Substitutions in a minibinder against a Dictyoglomus Impact protein

The target is the Impact N-terminal domain-containing protein from Dictyoglomus.

Target sequence, possibly a single domain of the protein: MIREKYLTVEKEEIFEIKIERSLFIGIVSPINNRHPSDILKEVKERYKNATHYCYAYRKATGEEYFTDGGEPTGTAGIPILNALRERDLYDIIGIVIRYFGGIKLGIRGLIDAYHYTMEKTLEKAKITEKIITSDYVVRLSYKDFNAFKSEILRHFKCEVKEKFEDNVIMEIKVPIFLKDDFEKFLFKRGVEIEKL

Starting binder sequence: MTPEELLGQIMYSVHEFARRHLEEEGDEEALKALEELVKNGGKITEEQYEVQKQIYKFVKEHDEEDFEAMLEETLKNQ

Backbone model:
Amino acid sequence: MIREKYLTVEKEEIFEIKIERSLFIGIVSPINNRHPSDILKEVKERYKNATHYCYAYRKATGEEYFTDGGEPTGTAGIPILNALRERDLYDIIGIVIRYFGGIKLGIRGLIDAYHYTMEKTLEKAKITEKIITSDYVVRLSYKDFNAFKSEILRHFKCEVKEKFEDNVIMEIKVPIFLKDDFEKFLFKRGVEIEKL
Amino acid sequence: MTPEELLGQIMYSVHEFARRHLEEEGDEEALKALEELVKNGGKITEEQYEVQKQIYKFVKEHDEEDFEAMLEETLKNQ
Repeated sequence: MIREKYLTVEKEEIFEIKIERSLFIGIVSPINNRHPSDILKEVKERYKNATHYCYAYRKATGEEYFTDGGEPTGTAGIPILNALRERDLYDIIGIVIRYFGGIKLGIRGLIDAYHYTMEKTLEKAKITEKIITSDYVVRLSYKDFNAFKSEILRHFKCEVKEKFEDNVIMEIKVPIFLKDDFEKFLFKRGVEIEKL
Repeated sequence: MTPEELLGQIMYSVHEFARRHLEEEGDEEALKALEELVKNGGKITEEQYEVQKQIYKFVKEHDEEDFEAMLEETLKNQ
């Protein structure tokens, strides 16, 4: 069964805490069609020289990824992933950064610190519901695009963004439960889907 | 050895105890999942996640003295 909806965070949230003199910085962000590695790179530029950069992420598809960021195996990435799973969140990356403060945490302490930091970051976040969409790019003449746009907005409750070049390039996001109906609509009208 | 090396060796010993348990149970799917987990990082499957949850349950039931004893036993058996 294909999921039609999912929960995510509305925007980036940050929380920091000191645990046994280490500084832990939790960052949670929606992925929003970005590559997770680009998000992580930007975080590393913002928070330089940390001892560890640990993360987990869940795609809207349900695929999950983690890293322990140089912490002992199993002590950081999956605790972060647990926090995301416990709130049933998707299209989301959770990052916890550690600046070592001179007092060693044991294995239990590390697992708990990474989970707690992410949990507290998520408590600050506004949770939003999104509909999974099928995405299309179509090219329309200037004379046709307004009528086409009006028709699809009326029938499919889709989101539309235009670029005005030699033709109108229209990016359309259709709820996935309307995918088949929308594609039949395009076929009947002879509108060709461009590949992205 | 450094404190970070010690923690790494402790987690290695925890994973070795888990591996022996799964071998005794004959759970080949879980053993395979554990082997992938110890490679540290990347895509995770549901089976791998479930194995790690059991490891965390085990970790929560023990303290630092227990982990040091486990490491000592693991090093003797190398």

The structures and binding effects described here are all computed predictions, not measurements.

The starting binder serves as the first template, the best design so far, on which each candidate is built. The first candidate carries K43N in a binder loop, where the lysine lies against the target's E63 and Y65 and forms a salt bridge with E63. It is expected to be a much weaker binder, and it cannot be placed on the target with confidence. Asparagine is short and neutral, so it probably supplies neither the charge pairing nor the long aliphatic stem that lysine can rest against an aromatic ring. The template keeps K43.

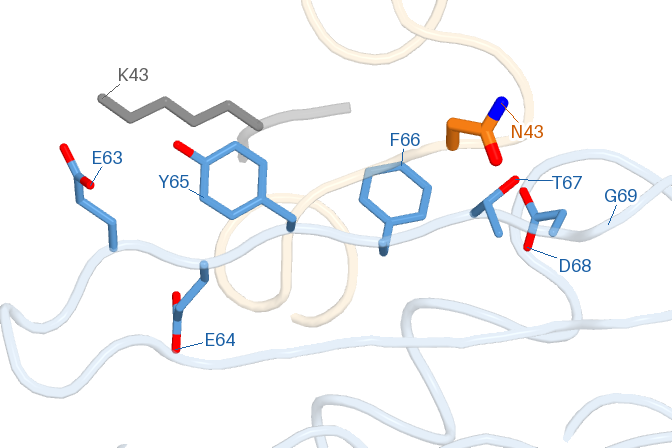
K43N near target residues E63, Y65 and F66, with the old side chain in gray, the new one in orange and the target's residues in blue. These views use one predicted model apiece and draw its polar contacts as dashes; only those that persist from model to model count as bonds in the text.

Q54E changes a glutamine in the binder's third helix that has no consistent contact with the target. The prediction is a far weaker binder, and the substitution is dropped. No reliable bound structure emerges, and direct contacts do not explain the loss, although the added negative charge may play a part.

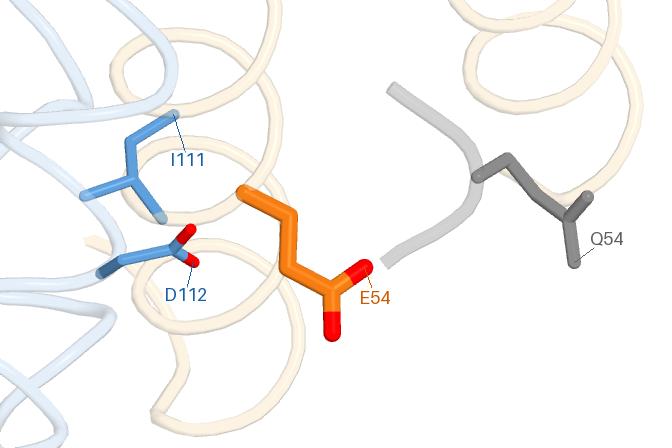
Q54E, shown with target residues I111 and D112.

Next comes L7V+N40R. L7, in the binder's first helix, rests on the target's G106 and I107, while the loop residue N40 touches the target's T73. This candidate is expected to bind much more weakly than the template and is set aside. Its position on the target is uncertain. Valine has less reach than leucine and is less suited to a helix, and arginine may crowd the loop, but either substitution could be responsible.

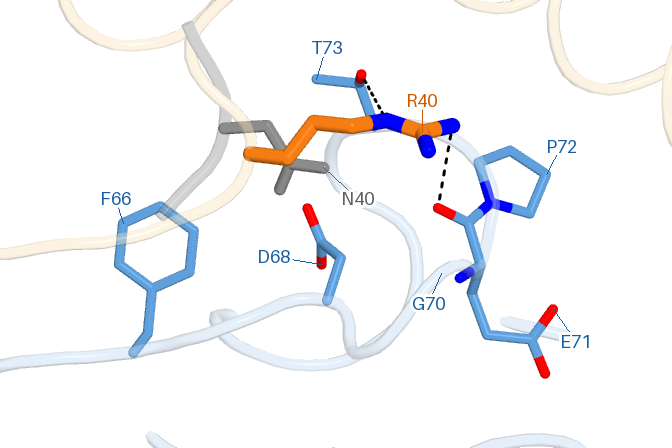
N40R beside target residues F66, D68 and T73.

P3F+Y56W enlarges two binder side chains. P3, early in the first helix, only grazes the target's K104. Y56, in the third helix, hydrogen bonds to the backbone of the target's G74 and sits among its G74, I78, P79 and I111. A much weaker binder is expected, so neither change is kept. The complex cannot be modelled confidently. Tryptophan may be too bulky for the space that tyrosine fills, though its effect cannot be separated from that of P3F.

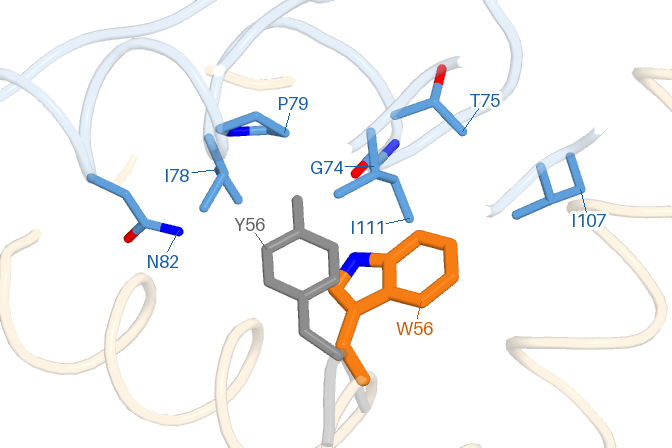
Y56W among target residues G74, I78, P79 and I111.

In E4Q+V59P, the first substitution alters a first-helix glutamate that brushes the target's T51 and H52, and the second replaces a third-helix valine lying against the target's R108. The pair is expected to make a far weaker binder and is discarded. There is no dependable picture of the new contacts. Proline is the likelier cause on general grounds, since it lacks the backbone NH that a helix uses for hydrogen bonding.

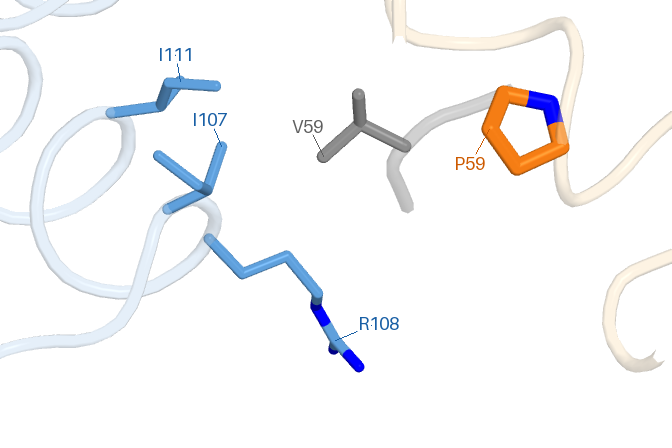
V59P next to target residues I107, R108 and I111.

M11A shortens a methionine in the binder's first helix that reaches the target's P72, T75 and I107. Predicted binding is much weaker, and M11 stays. The candidate finds no convincing placement on the target. Methionine bridges a target loop and the start of a target helix, and alanine's single methyl group presumably leaves that space empty.

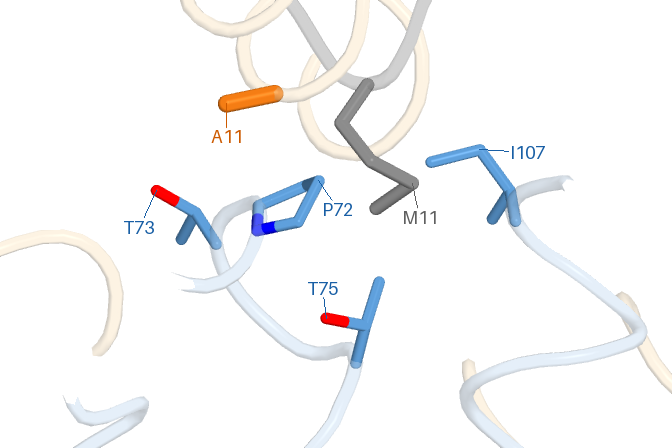
M11A facing target residues P72, T75 and I107.

M11F+Y56W puts an aromatic ring in place of that same methionine and again replaces the tyrosine that contacts the target's G74, I78, P79 and I111. This is expected to be a much weaker binder, leaving the template unchanged. Its bound arrangement is unresolved. Both candidates containing W56 fare poorly, which fits a size limit there, but a rigid phenylalanine might also fail to follow the contour that flexible M11 does.

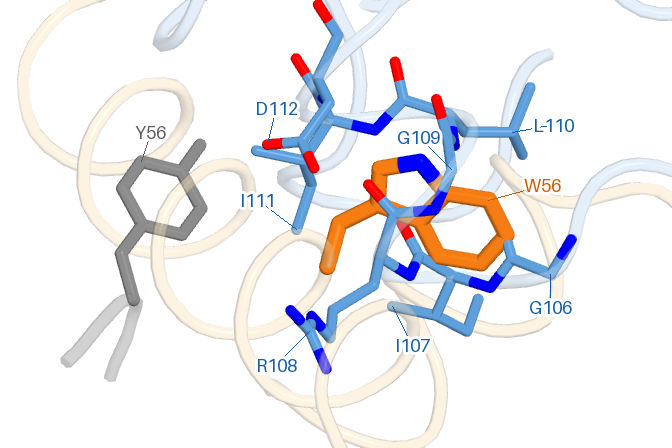
Y56W with the target stretch from G106 to D112.

L7E places a charged side chain where the binder's leucine meets the target's G106 and I107. The candidate is expected to be a stronger binder, and it becomes the template. E7 still touches the target's G106 and now hydrogen bonds to the backbone of its L105 and G106. Nearby, the binder's E4 gains a hydrogen bond to the target's H52. The target's L105 and G106 lie in a loop just before a helix, the sort of place where exposed backbone NH groups can cradle a carboxylate. That benefit apparently outweighs having the target's negatively charged E71 close by.

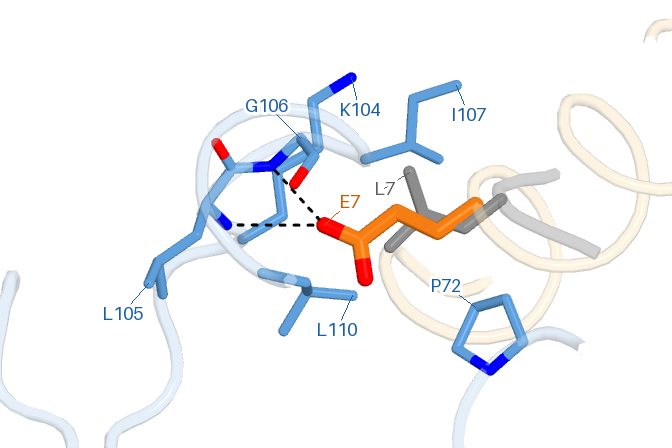
L7E beside target residues L105, G106 and I107.

On the template containing E7, the next candidate adds Y56H+K76A. Y56 has its hydrogen bond to the target's G74 backbone and its contacts with the target's I78, P79 and I111, whereas K76, in the binder's fourth helix, has no lasting partner on the target. A stronger binder is expected, and both substitutions are carried forward. H56 preserves that hydrogen bond and those three nonpolar contacts with a smaller ring, although it no longer presses against the target's G74. The binder's K53 gains a hydrogen bond to the target's N82, and the binder's I44 loses touch with the target's I78. Histidine may let the third helix settle differently, but a contribution from A76, a good helix former, cannot be excluded.

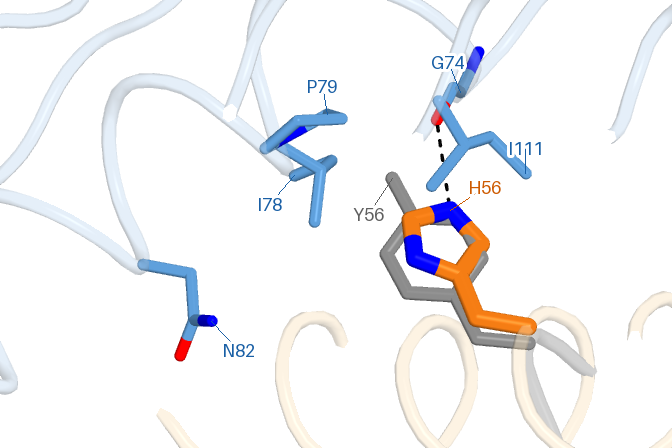
Y56H among target residues G74, I78, P79, N82 and I111.

E7D+H56K alters two binder side chains that hydrogen bond to the target's backbone, E7 at L105 and G106, and H56 at G74. The result is expected to be a far weaker binder, so the template stands. No trustworthy complex is obtained. Aspartate keeps the charge but may fall one methylene short of the loop, while lysine swaps a compact ring for a flexible, charged chain beside nonpolar residues. Either change might be enough.

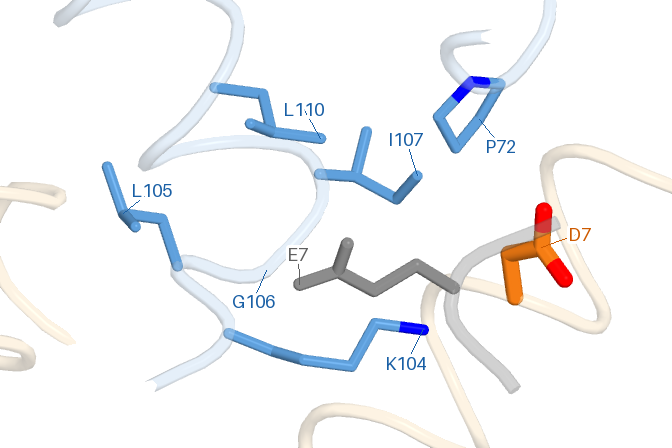
E7D near target residues K104, L105, G106 and I107.

G8N adds a side chain in the binder's first helix, where glycine scarcely reaches the target's P72. Binding is expected to be about the same, and the template retains G8. The asparagine does rest against that proline, which suggests that a small added contact here is worth little.

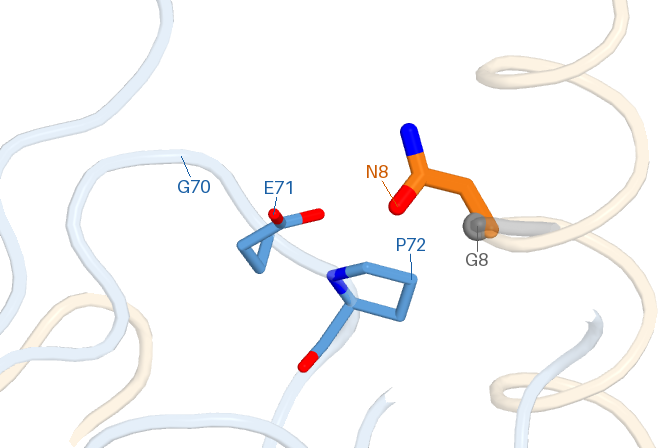
G8N alongside target residues G70, E71 and P72.

E7Q removes the charge, while keeping nearly the same shape, from the binder glutamate that bonds to the target's L105 and G106 backbone near its E71. This candidate is expected to be a weaker binder and is not adopted. Q7 lies against the target's I107 without making the backbone hydrogen bonds. The binder also loses the bond from E4 to the target's H52, and the contact between its own F67 and the target's I107. Since any repulsion from the target's E71 should have eased, the comparison suggests that the carboxylate itself is what holds the loop.

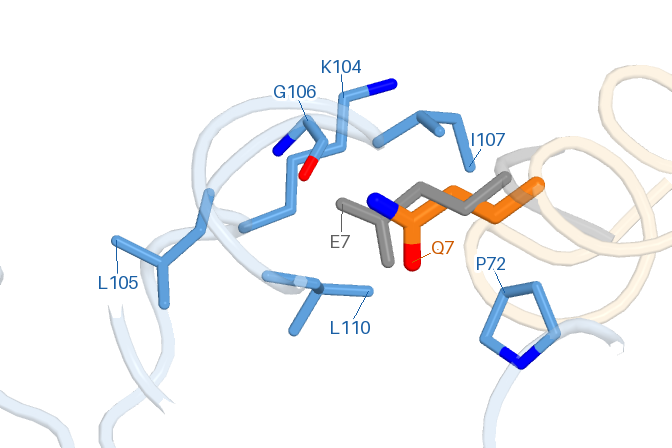
E7Q with target residues L105, G106 and I107.

R20K exchanges one positive residue for another at a first-helix position with no regular target contact. The prediction is an equally strong binder, and R20 remains. The lysine does not engage the target either. Elsewhere the binder's L37 comes into contact with the target's F66, with no evident benefit.

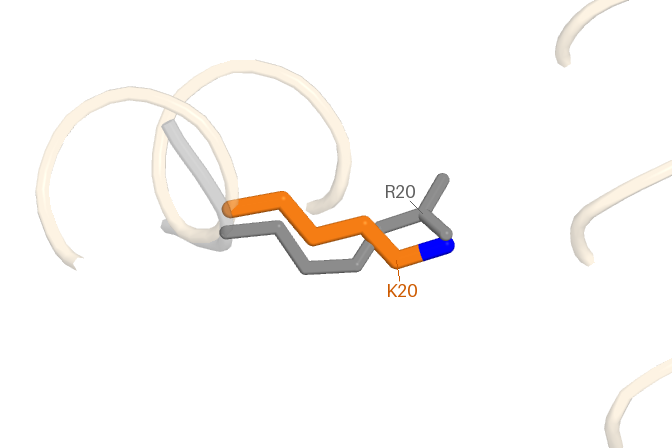
R20K, with no target residue near enough to be drawn.

Y49F+K53M removes two polar groups from the binder's third helix. Y49 lies across the target's I78, L81 and R85, and both Y49 and K53 hydrogen bond to the target's N82. Together the substitutions are expected to give a stronger binder, which becomes the new template. F49 keeps the ring's contacts, both new side chains now lie against the target's N82, and the binder's L37 meets the target's F66. Hydrogen bonds near a protein surface compete with water and often contribute little, so nonpolar cover over this target helix may be worth more. Neither substitution is tested alone, so the gain belongs to the pair.

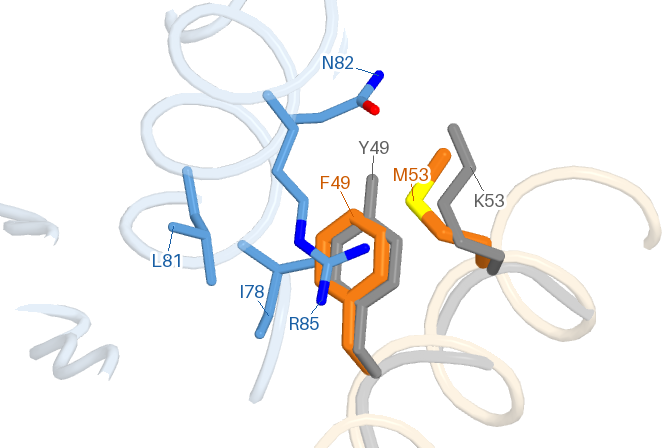
Y49F+K53M facing target residues I78, L81, N82 and R85.

E7Y brings a large aromatic side chain to the position where the binder's glutamate bonds to the backbone of the target's L105 and G106. A much weaker binder is expected, and E7 is retained. Tyrosine touches the target's K104, G106 and I107 and still hydrogen bonds to the G106 backbone, but the bond to L105 is gone. The binder's I10 and F67 both lose contact with the target's I107. The ring probably replaces the carboxylate poorly while disturbing the packing around it.

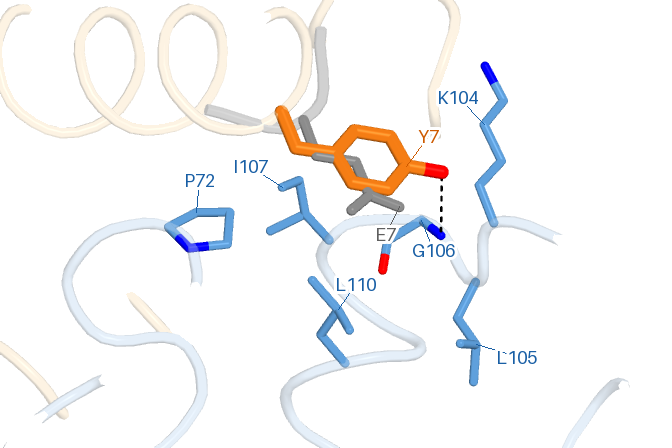
E7Y beside target residues K104, L105, G106 and I107.

E7M+I44V replaces the same loop-binding glutamate and trims the binder's I44, which lies against the target's E64 and F66 and shares a main-chain hydrogen bond with that E64. The candidate is expected to bind far more weakly and is not kept. V44 preserves the isoleucine's contacts. M7 touches the target's P72, G106, I107 and L110 but makes no hydrogen bonds to the loop, and the binder's F67 parts from the target's I107. The contacts point toward position 7, where extra packing seems not to replace the polar anchor, although I44V may add to the loss.

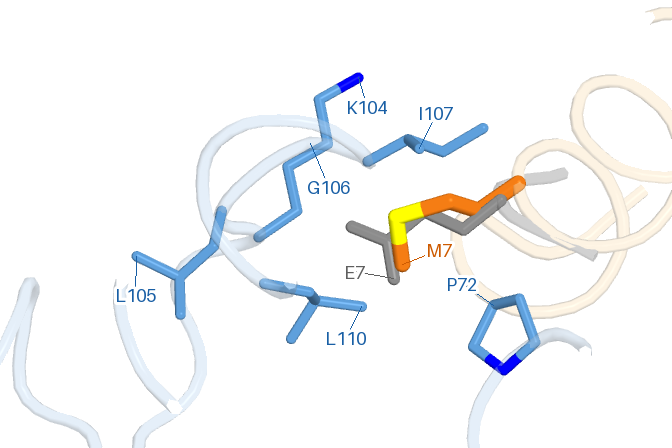
E7M among target residues P72, G106, I107 and L110.

V14Y+G41M enlarges two binder residues that make only glancing contact, V14 in the first helix with the target's I107, and G41 in a loop with the target's F66 and T67. The expectation is a much weaker binder, and the template is unchanged. M41 reaches the target's F66, D68 and T73, but Y14 finds no stable partner. The binder's E7 stops packing against the target's G106, and its F67 leaves the target's I107. The added bulk may shift the binder, or its loop may need glycine's flexibility.

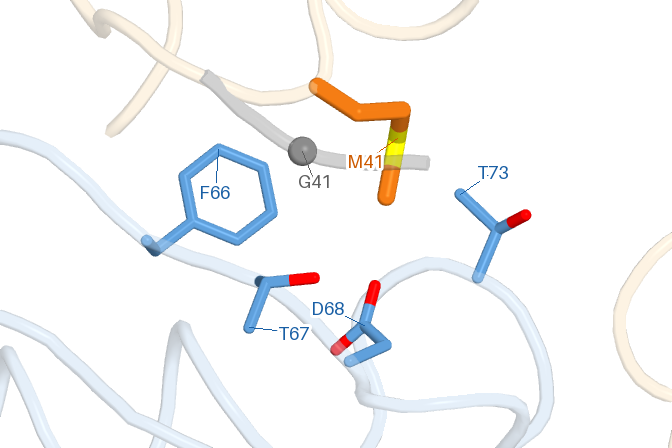
G41M next to target residues F66, T67, D68 and T73.

The best design overall carries L7E+Y49F+K53M+Y56H+K76A. It is expected to be a much stronger binder than the starting design, and its interface is modelled with confidence.

Final binder sequence: MTPEELEGQIMYSVHEFARRHLEEEGDEEALKALEELVKNGGKITEEQFEVQMQIHKFVKEHDEEDFEAMLEETLANQ

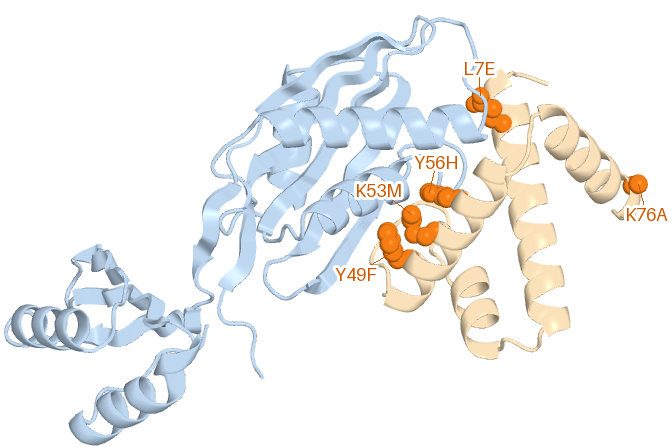
The whole final complex, with the target in pale blue, the binder in pale orange and the side chains that differ from the start as orange spheres.

Against this target, the predictions favor a polar anchor supported by nonpolar packing in the binder's first helix. Glutamate is the preferred residue tried at position 7, where it bonds to the backbone of the target's L105 and G106. Leucine, glutamine and tyrosine all do less well, as do paired substitutions that include valine, aspartate or methionine. Methionine is favored at position 11, and it joins the binder's I10, V59 and F67 around the target's I107.

In the binder's loop, G42 and I44 pair their backbones with the target strand at F66 and E64, and the predictions favor keeping lysine at position 43, opposite the target's E63. In the third helix, they favor nonpolar F49 and M53 together over the target helix from I78 to R85, beside the salt bridge from the binder's E46 to that arginine. Position 56 appears to suit a modest ring that can hydrogen bond to the target's G74 while touching its I78, P79 and I111.

The predictions argue against cutting the binder's M11 to alanine, exchanging K43 for asparagine or placing glutamate at position 54. Less certainly, because these changes come only in pairs, they disfavor tryptophan or lysine at 56, proline at 59 and added bulk at 3, 14, 40 and 41. Touching more of the target does not reliably improve predicted binding, especially when existing backbone hydrogen bonds or the packing around the target's I107 are lost in exchange.